User: Which surface does this binder cover? The target is the 3-hydroxyacyl-[acyl-carrier-protein] dehydratase FabZ from Chloroflexus aggregans, and the binder is an 86-residue minibinder.

Target: MLSIQEIMALIPHRYPFLLVDRIVELEPGVRAVGEKLVSANEPYFQGHFPGNPIMPGVLILEALAQTGAVAALSLPEHAGKLVLFAGIDGARFKRVVRPGDTLRLEVQLERMRRGIGKGQARATVADQLACEAELLFAVTDPTK

Starting binder: SPSKFDIAKSFAEKIGEKYGLSNEKWLFVFLVLYHEYRARGKINEKRVKKYIEEYFKRKGLSEKEQKEYYKIFELFKKNGLLELLN

Here is the predicted structure of the unmutated complex.
């Protein structure tokens, strides 16, 4: 398990755009399972939607991407690099996510080729599928 | 029941606390050791040094800071982390 401090040691994301609270399972370069406690205090609920707080689907995808980045950047050869989106395929949103929900964020990485990789991503709330997608990403040097 | 990763990571964390090591530094050295264990079943000190060097090139850090990571590796070795992994 990784704490939030350990997540921050591996990925550059910070408040208000750090969307993973802890890692509960990690196989470096292969798989990560993260958790996010969805709170009423999160700033995007002010606008999404007034009187009806719903976590935006694109932010569920971002949380999945950050979980995948922990899996990728926990490999020594990738430490200190950036993980950038290159594509999203087959995204499905199966249930609404609200304040009080705990998201389980599972990302399984496929083998990378030339710094390009794929991740199979699933987000669940109480074992019910909320979001699934295939994430395409690049691992690159921050200074070019 | 905890995985080998979780057992070894918890052990490394306790050593990090004992010697007042920063999370970034001891976690990186731990991940190098775990990677070597997973890939080869034993720890190769030359490869540990290689990963530390490559990381420093990416981060642009001084030789003094690089030596600090080597010290962390020696502390992990002295305190039995390599025995736990092997």
């Amino acid at each position: 398990m990784l704490s939030i401090q350990e997540i921050m040691a591996l990925i550059p994301h910070r408040y208000p755009f750090l969307l993973v609270d802890r890692i509960v399972e990690l196989e470096p370069g292969v798989r990560a399972v993260g958790e996010k406690l969805v709170s009423a205090n999160e700033p995007y609920f002010q606008g999404h939607f007034p009187g009806n707080p719903i976590m935006p689907g694109v932010l569920i995808l971002e949380a999945l991407a950050q979980t995948g980045a922990v899996a990728a950047l926990s490999l020594p050869e990738h430490a200190g690099k950036l993980v950038l989106f290159a594509g999203i395929d087959g995204a499905r949103f199966k249930r609404v996510v609200r304040p009080g929900d705990t998201l389980r964020l599972e990302v399984q990485l496929e083998r990378m080729r030339r710094g390009i990789g794929k991740g199979q991503a699933r987000a669940t709330v109480a074992d019910q599928l909320a979001c699934e997608a295939e994430l395409l990403f690049a691992v690159t040097d921050p200074t070019k | 029941s905890p995985s080998k990763f979780d057992i070894a990571k918890s052990f490394a964390e306790k050593i990090g606390e004992k010697y007042g090591l920063s999370n970034e530094k001891w976690l990186f050295v731990f991940l190098v050791l775990y990677h070597e264990y997973r890939a080869r079943g034993k720890i190769n000190e030359k490869r540990v040094k290689k990963y530390i060097e490559e990381y420093f090139k990416r981060k642009g850090l001084s030789e003094k800071e690089q030596k600090e990571y080597y010290k962390i590796f020696e502390l992990f070795k002295k305190n039995g982390l390599l025995e736990l992994l092997n």

Advisor: It covers the target's N-terminus and nearby helix (M1 to L10), a strand and loop at L26 to P28, and a stretch of helix and loop from S74 to K81. All structures and outcomes here are computed by structure prediction rather than measured.

User: If L27F were made in the starting binder, would binding suffer?

Advisor: Yes, predicted binding suffers. L27, in the binder's second helix, rests against target E6 and L10. Phenylalanine keeps both and reaches target L2, but the bulkier ring may fit less well. The starting design remains the running best.

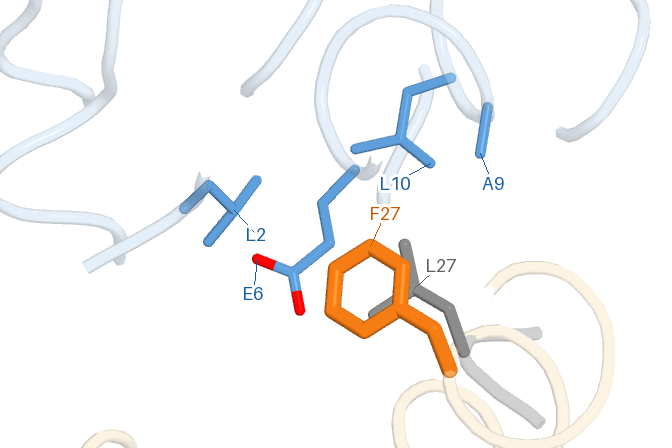
L27F near target L2, E6, A9 and L10, with the old side chain gray, the new one orange and target residues blue. These views use one predicted model apiece and draw its polar contacts as dashes; the text follows the consensus of the predictions, so the two can differ.

User: Does Y51R strengthen the binder's hold?

Advisor: Yes, it strengthens predicted binding. In the third helix, arginine lies against target P76 as tyrosine does, and binder F28 now meets that proline too. A positive charge may also suit the neighboring target E77. This mutant becomes the running best.

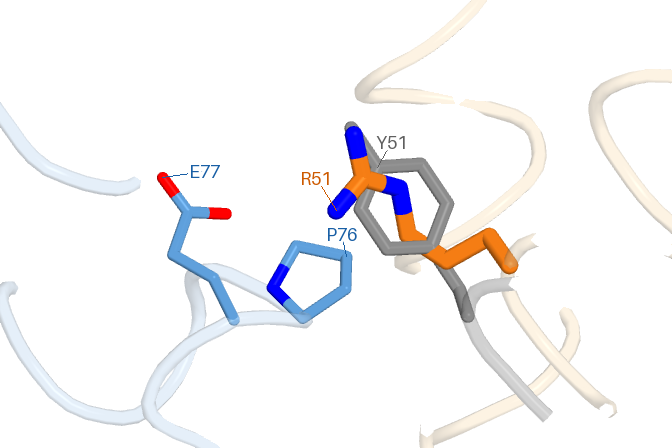
Y51R beside target P76 and E77.

User: Suppose someone swaps in Y55F. Is that an upgrade?

Advisor: No, the prediction is more of a wash. Either ring sits against target A79 from the third helix, suggesting that the hydroxyl contributes little. Y55 stays.

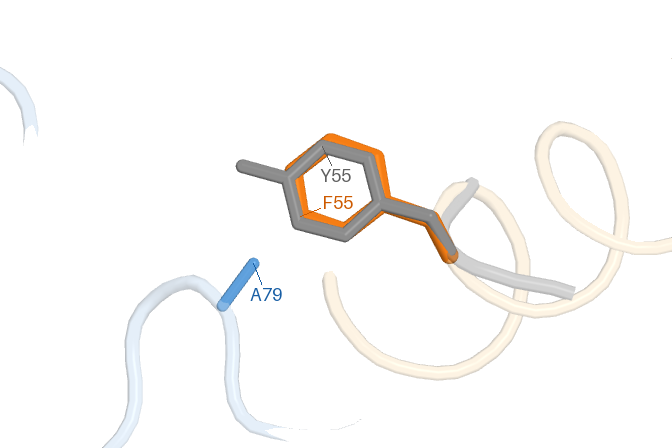
Y55F beside target A79.

User: If the running best acquires R51L, which way does binding move?

Advisor: Sharply downward, in the prediction. Arginine reaches target P76, whereas leucine makes no lasting contact with the target. It is probably too short to bridge the gap, so R51 stays.

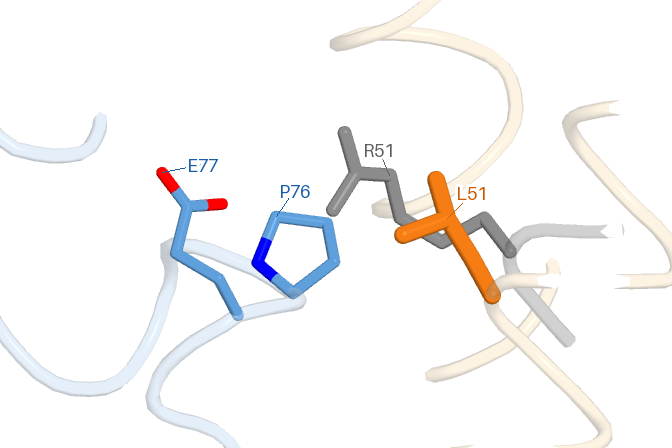
R51L near target P76 and E77.

User: True or false: H35I changes binding very little.

Advisor: False; predicted binding deteriorates badly. H35, in the second helix, leans on target P76. With isoleucine the binder cannot be placed reliably, so there are no new contacts to explain the loss. The change is dropped.

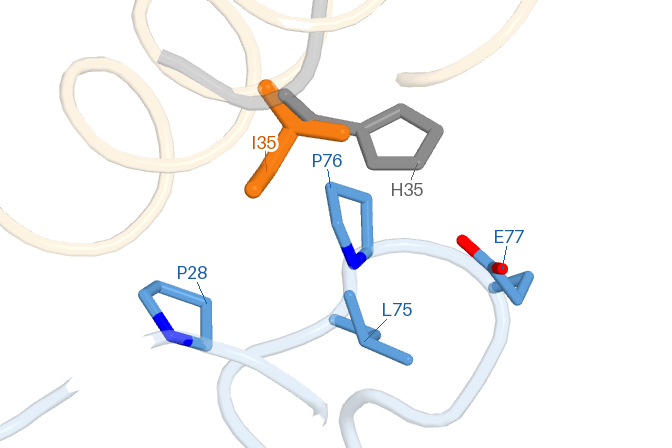
H35I near target P28, L75, P76 and E77.

User: Would binding suffer with H35L?

Advisor: Yes, modelled binding suffers heavily. Histidine's contact with target P76 again gives way to an uncertain placement. Leucine and isoleucine branch differently but are both nonpolar, which hints that this spot prefers some polarity. H35 remains.

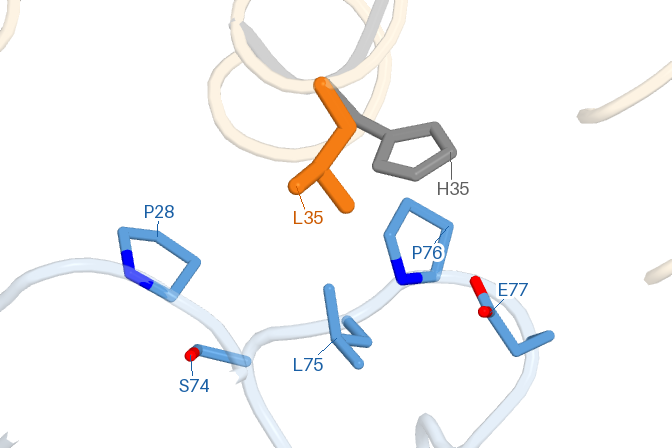
H35L, laid onto the earlier design's pose, near target P28, S74, L75, P76 and E77.

User: Does L31V strengthen the hold?

Advisor: No, predicted binding gets much weaker. L31 extends from the second helix to target S74, and the mutant has no dependable binding position. Valine is shorter and less comfortable in helices, and either could matter. Leucine is kept.

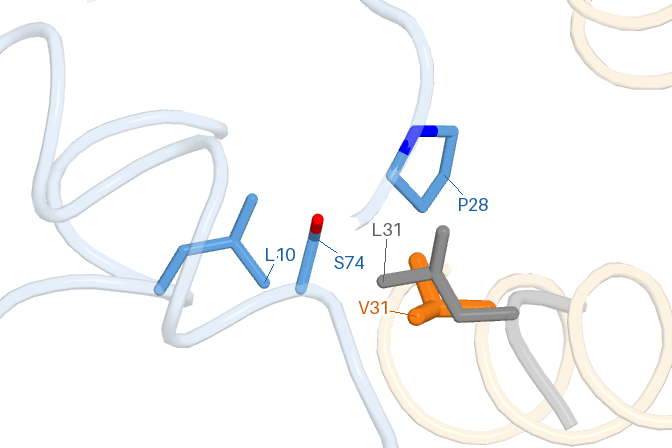
L31V near target L10, P28 and S74.

User: Would R51K be an upgrade?

Advisor: No, a predicted downgrade. Lysine keeps the charge but loses steady contact with target P76. Charge alone seems insufficient, and arginine's reach and flat end group may be what suits this spot. R51 remains.

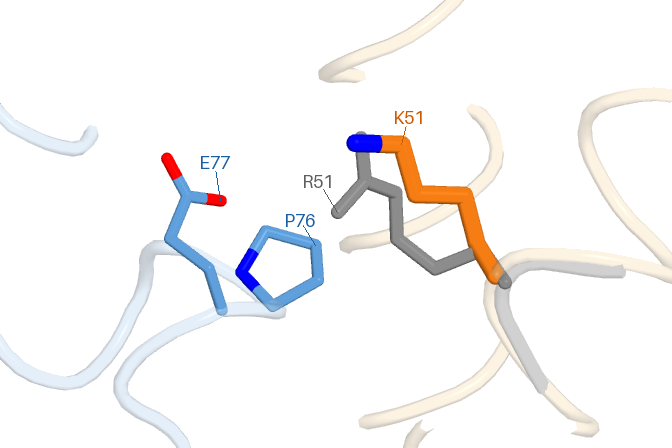
R51K near target P76 and E77.

User: Which direction does binding move with V32Y?

Advisor: Steeply downward, by prediction. V32, in the second helix, touches target P76. Tyrosine keeps that contact and hydrogen-bonds to the proline's backbone, while binder N23, E24 and L31 gain contacts with target Q5, A9 and L10, respectively. However, binder F28 loses target P76, so the large ring may disturb the fit around the proline. Valine stays.

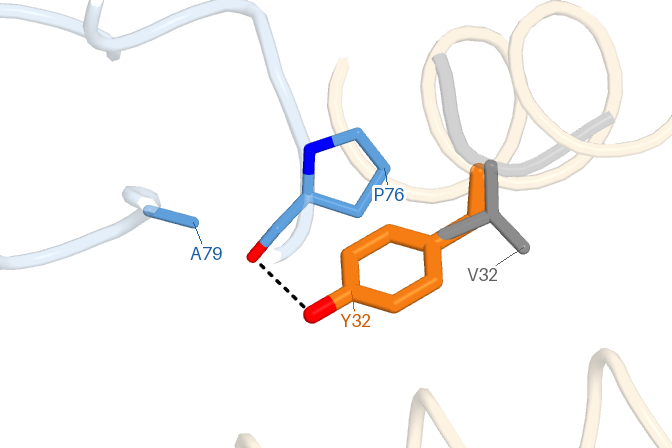
V32Y beside target P76 and A79.

User: True or false: F5L makes little difference.

Advisor: False; expected binding falls a long way. F5, in the first helix, covers target L26 and P28, and with leucine no reliable complex emerges. This nonpolar patch probably needs the broad ring, which is retained.

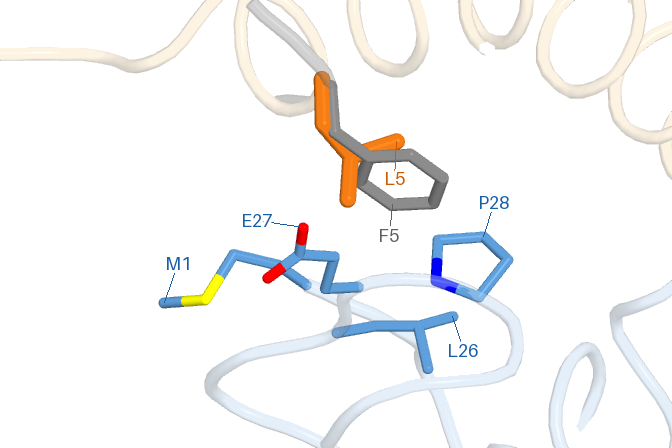
F5L, laid onto the earlier design's pose, near target M1, L26, E27 and P28.

User: If L27V were made, would binding suffer?

Advisor: Yes, predicted binding declines. Valine keeps leucine's contacts with target E6 and L10 and adds A9. Binder K9 also settles against target L2 and E6, and binder L31 against target L10. These gains don't explain the decline, and L27 stays.

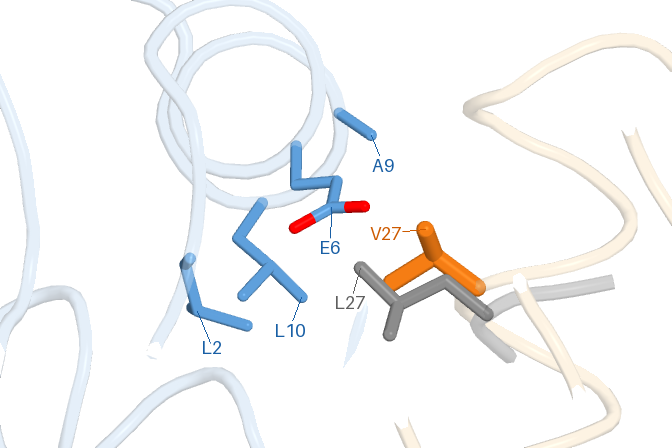
L27V near target L2, E6, A9 and L10.

User: Does R58M tighten the binder's grip?

Advisor: No, the predicted grip is far weaker. From the third helix, R58 hydrogen-bonds to the backbone of target P76 and A79, forms a salt bridge with target D141, and lies against target K81 despite their like charges. The methionine mutant cannot be positioned with confidence. Arginine's polar bonds, which methionine cannot supply, probably outweigh any repulsion, and R58 is kept.

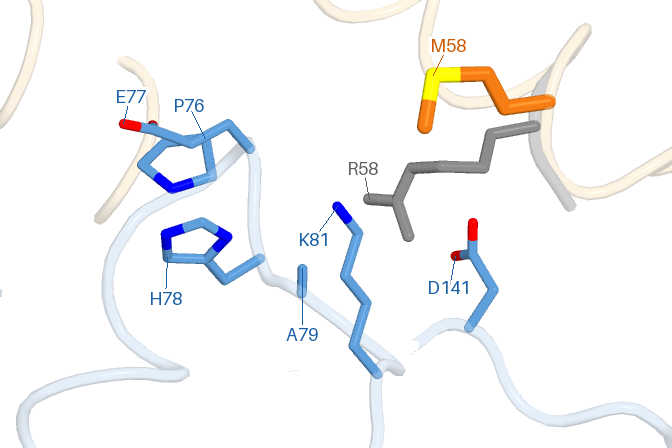
R58M, laid onto the earlier design's pose, near target P76, E77, H78, A79, K81 and D141.

User: Suppose K9R is swapped in. Is that an upgrade?

Advisor: No, a downgrade in the prediction. K9, in the first helix, hydrogen-bonds to the backbone of target M1 and forms a salt bridge with target E6. Arginine does both and also presses against target M1 and L2, so the contacts leave the loss unexplained. Lysine stays.

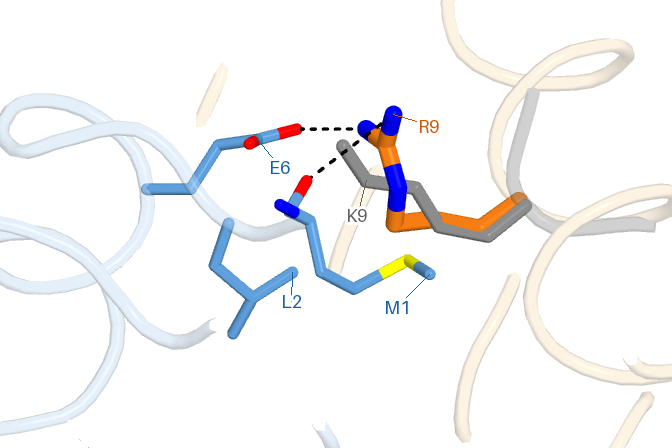
K9R beside target M1, L2 and E6.

User: If the running best acquires N23I, where does binding go?

Advisor: Upward, according to the prediction. N23, in the second helix, only grazes target Q5 and A9, whereas isoleucine sits against Q5 and E6. Those polar residues have nonpolar stems, which isoleucine plausibly covers better. The running best now carries Y51R and N23I.

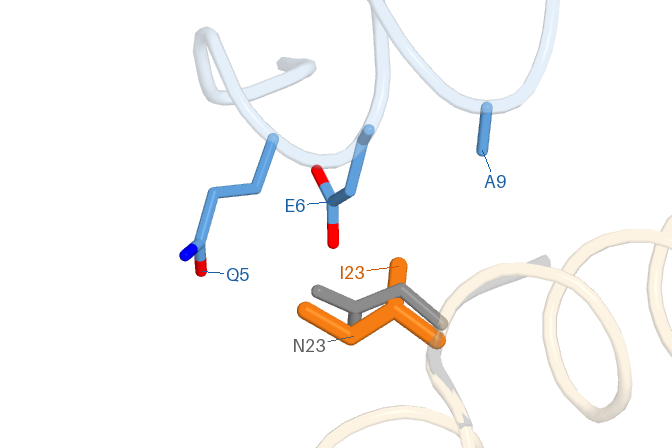
N23I beside target Q5, E6 and A9.

User: True or false: P2K changes binding very little.

Advisor: True, as predicted. Neither residue makes steady contact with the target from this loop at the binder's N-terminus, which probably explains the indifference. The change is not carried forward.

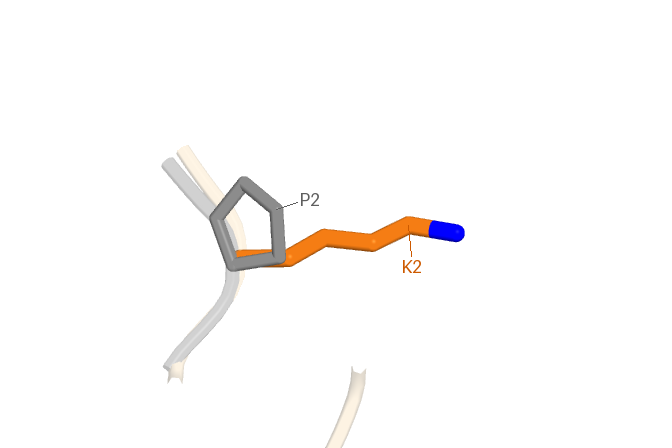
P2K, with no target residue close enough to be drawn.

User: Would L61I hurt binding?

Advisor: No, predicted binding holds steady. Neither side chain engages the target from this binder loop. Binder Y34 gains a contact with target E27, without evident benefit, and L61 stays.

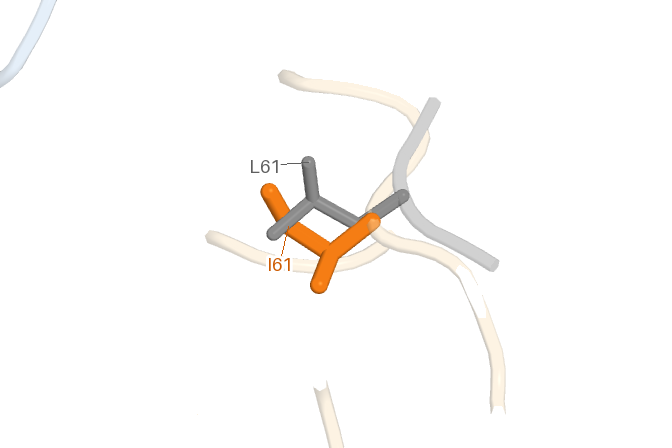
L61I, with no target residue near enough to be drawn.

User: Does L27P strengthen the hold?

Advisor: No, modelled binding gets far weaker. Leucine's fit against target E6 and L10 is replaced by a complex too uncertain to read. Proline lacks a backbone hydrogen-bond donor and may distort the second helix. Leucine remains.

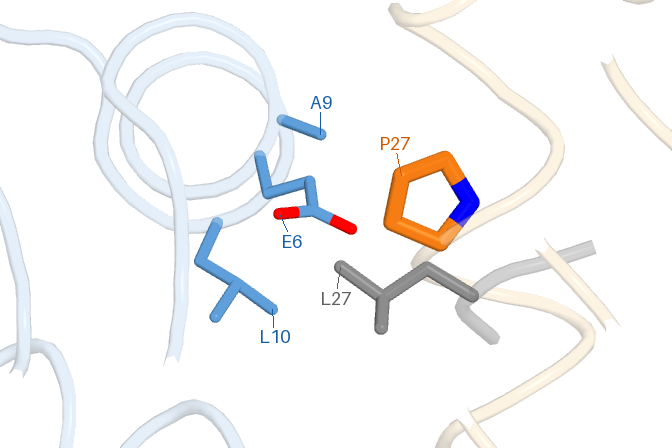
L27P near target E6, A9 and L10.

User: Would swapping in L27H be an upgrade?

Advisor: No, a large predicted downgrade. Histidine keeps target E6 and L10, reaches L2 and hydrogen-bonds to E6, while binder K9 also rests on target E6. Burying a polar ring beside target L10 may cost more than the bond returns. Given the other mutants here, leucine's shape seems to matter as well as its nonpolar character, and it stays.

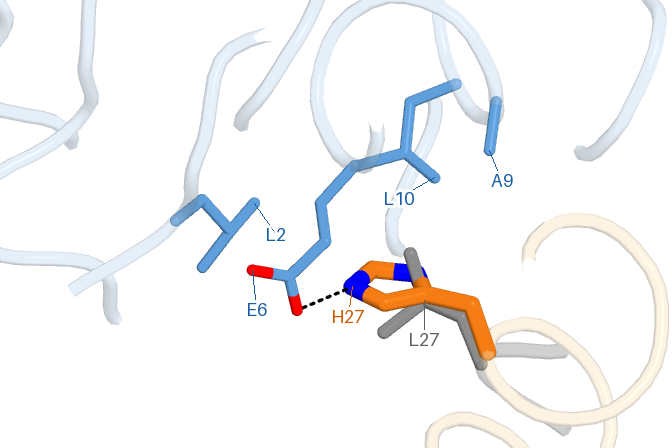
L27H near target L2, E6, A9 and L10.

User: Which way does binding move with H35T?

Advisor: Upward, in the prediction. Threonine keeps histidine's contact with target P76. Binder Y34 gains target E27 and binder R38 hydrogen-bonds to the backbone of target P28, while binder R51 leaves target P76. A small polar residue may let the second helix settle better. Isoleucine branches similarly yet fares badly, pointing to size or polarity as the difference. This mutant becomes the running best.

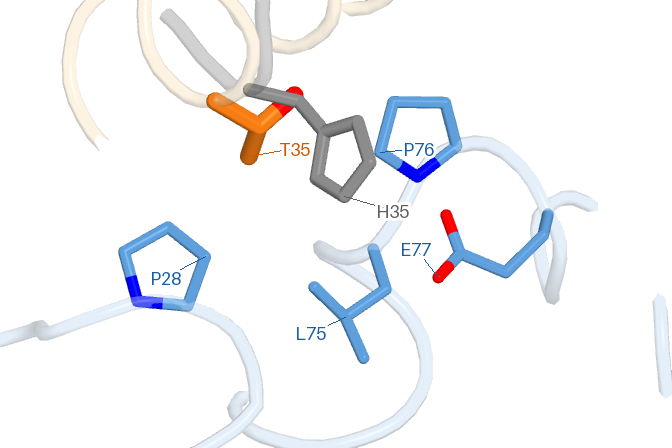
H35T near target P28, L75, P76 and E77.

User: Which design is best overall, and what does this target want from a binder?

Advisor: The best carries N23I, H35T and Y51R, and is predicted to bind far better than the start, with a confidently modelled interface.

Final binder: SPSKFDIAKSFAEKIGEKYGLSIEKWLFVFLVLYTEYRARGKINEKRVKKRIEEYFKRKGLSEKEQKEYYKIFELFKKNGLLELLN

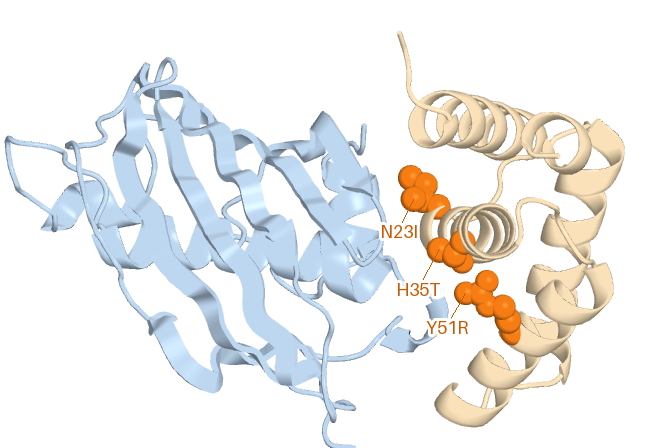
The whole final complex, with the target pale blue, the binder pale orange and the side chains that differ from the start as orange spheres.

Along the target's N-terminal helix, the predictions favor well-fitted nonpolar side chains: binder I23 on target Q5 and E6, and binder L27 on target E6 and L10. They prefer lysine at binder position 9 for target M1 and E6, and the aromatic binder F5 over target L2, L26 and P28.

Around target S74 to A79, they favor leucine at binder position 31, compact valine at 32, small polar threonine at 35, and either tyrosine or phenylalanine at 55. Arginine is preferred at binder position 51, which ends up in a salt bridge with target E77, and at 58, which bonds to the target backbone. Binder F28, Y34 and R38 also contribute contacts but are never varied.

The predictions argue against shortening binder F5 or L31, putting a bulky ring at 32 or leucine or isoleucine at 35, and replacing L27 or the arginines at 51 and 58. Extra contacts alone are a poor guide, since several mutants gain them and still lose predicted binding.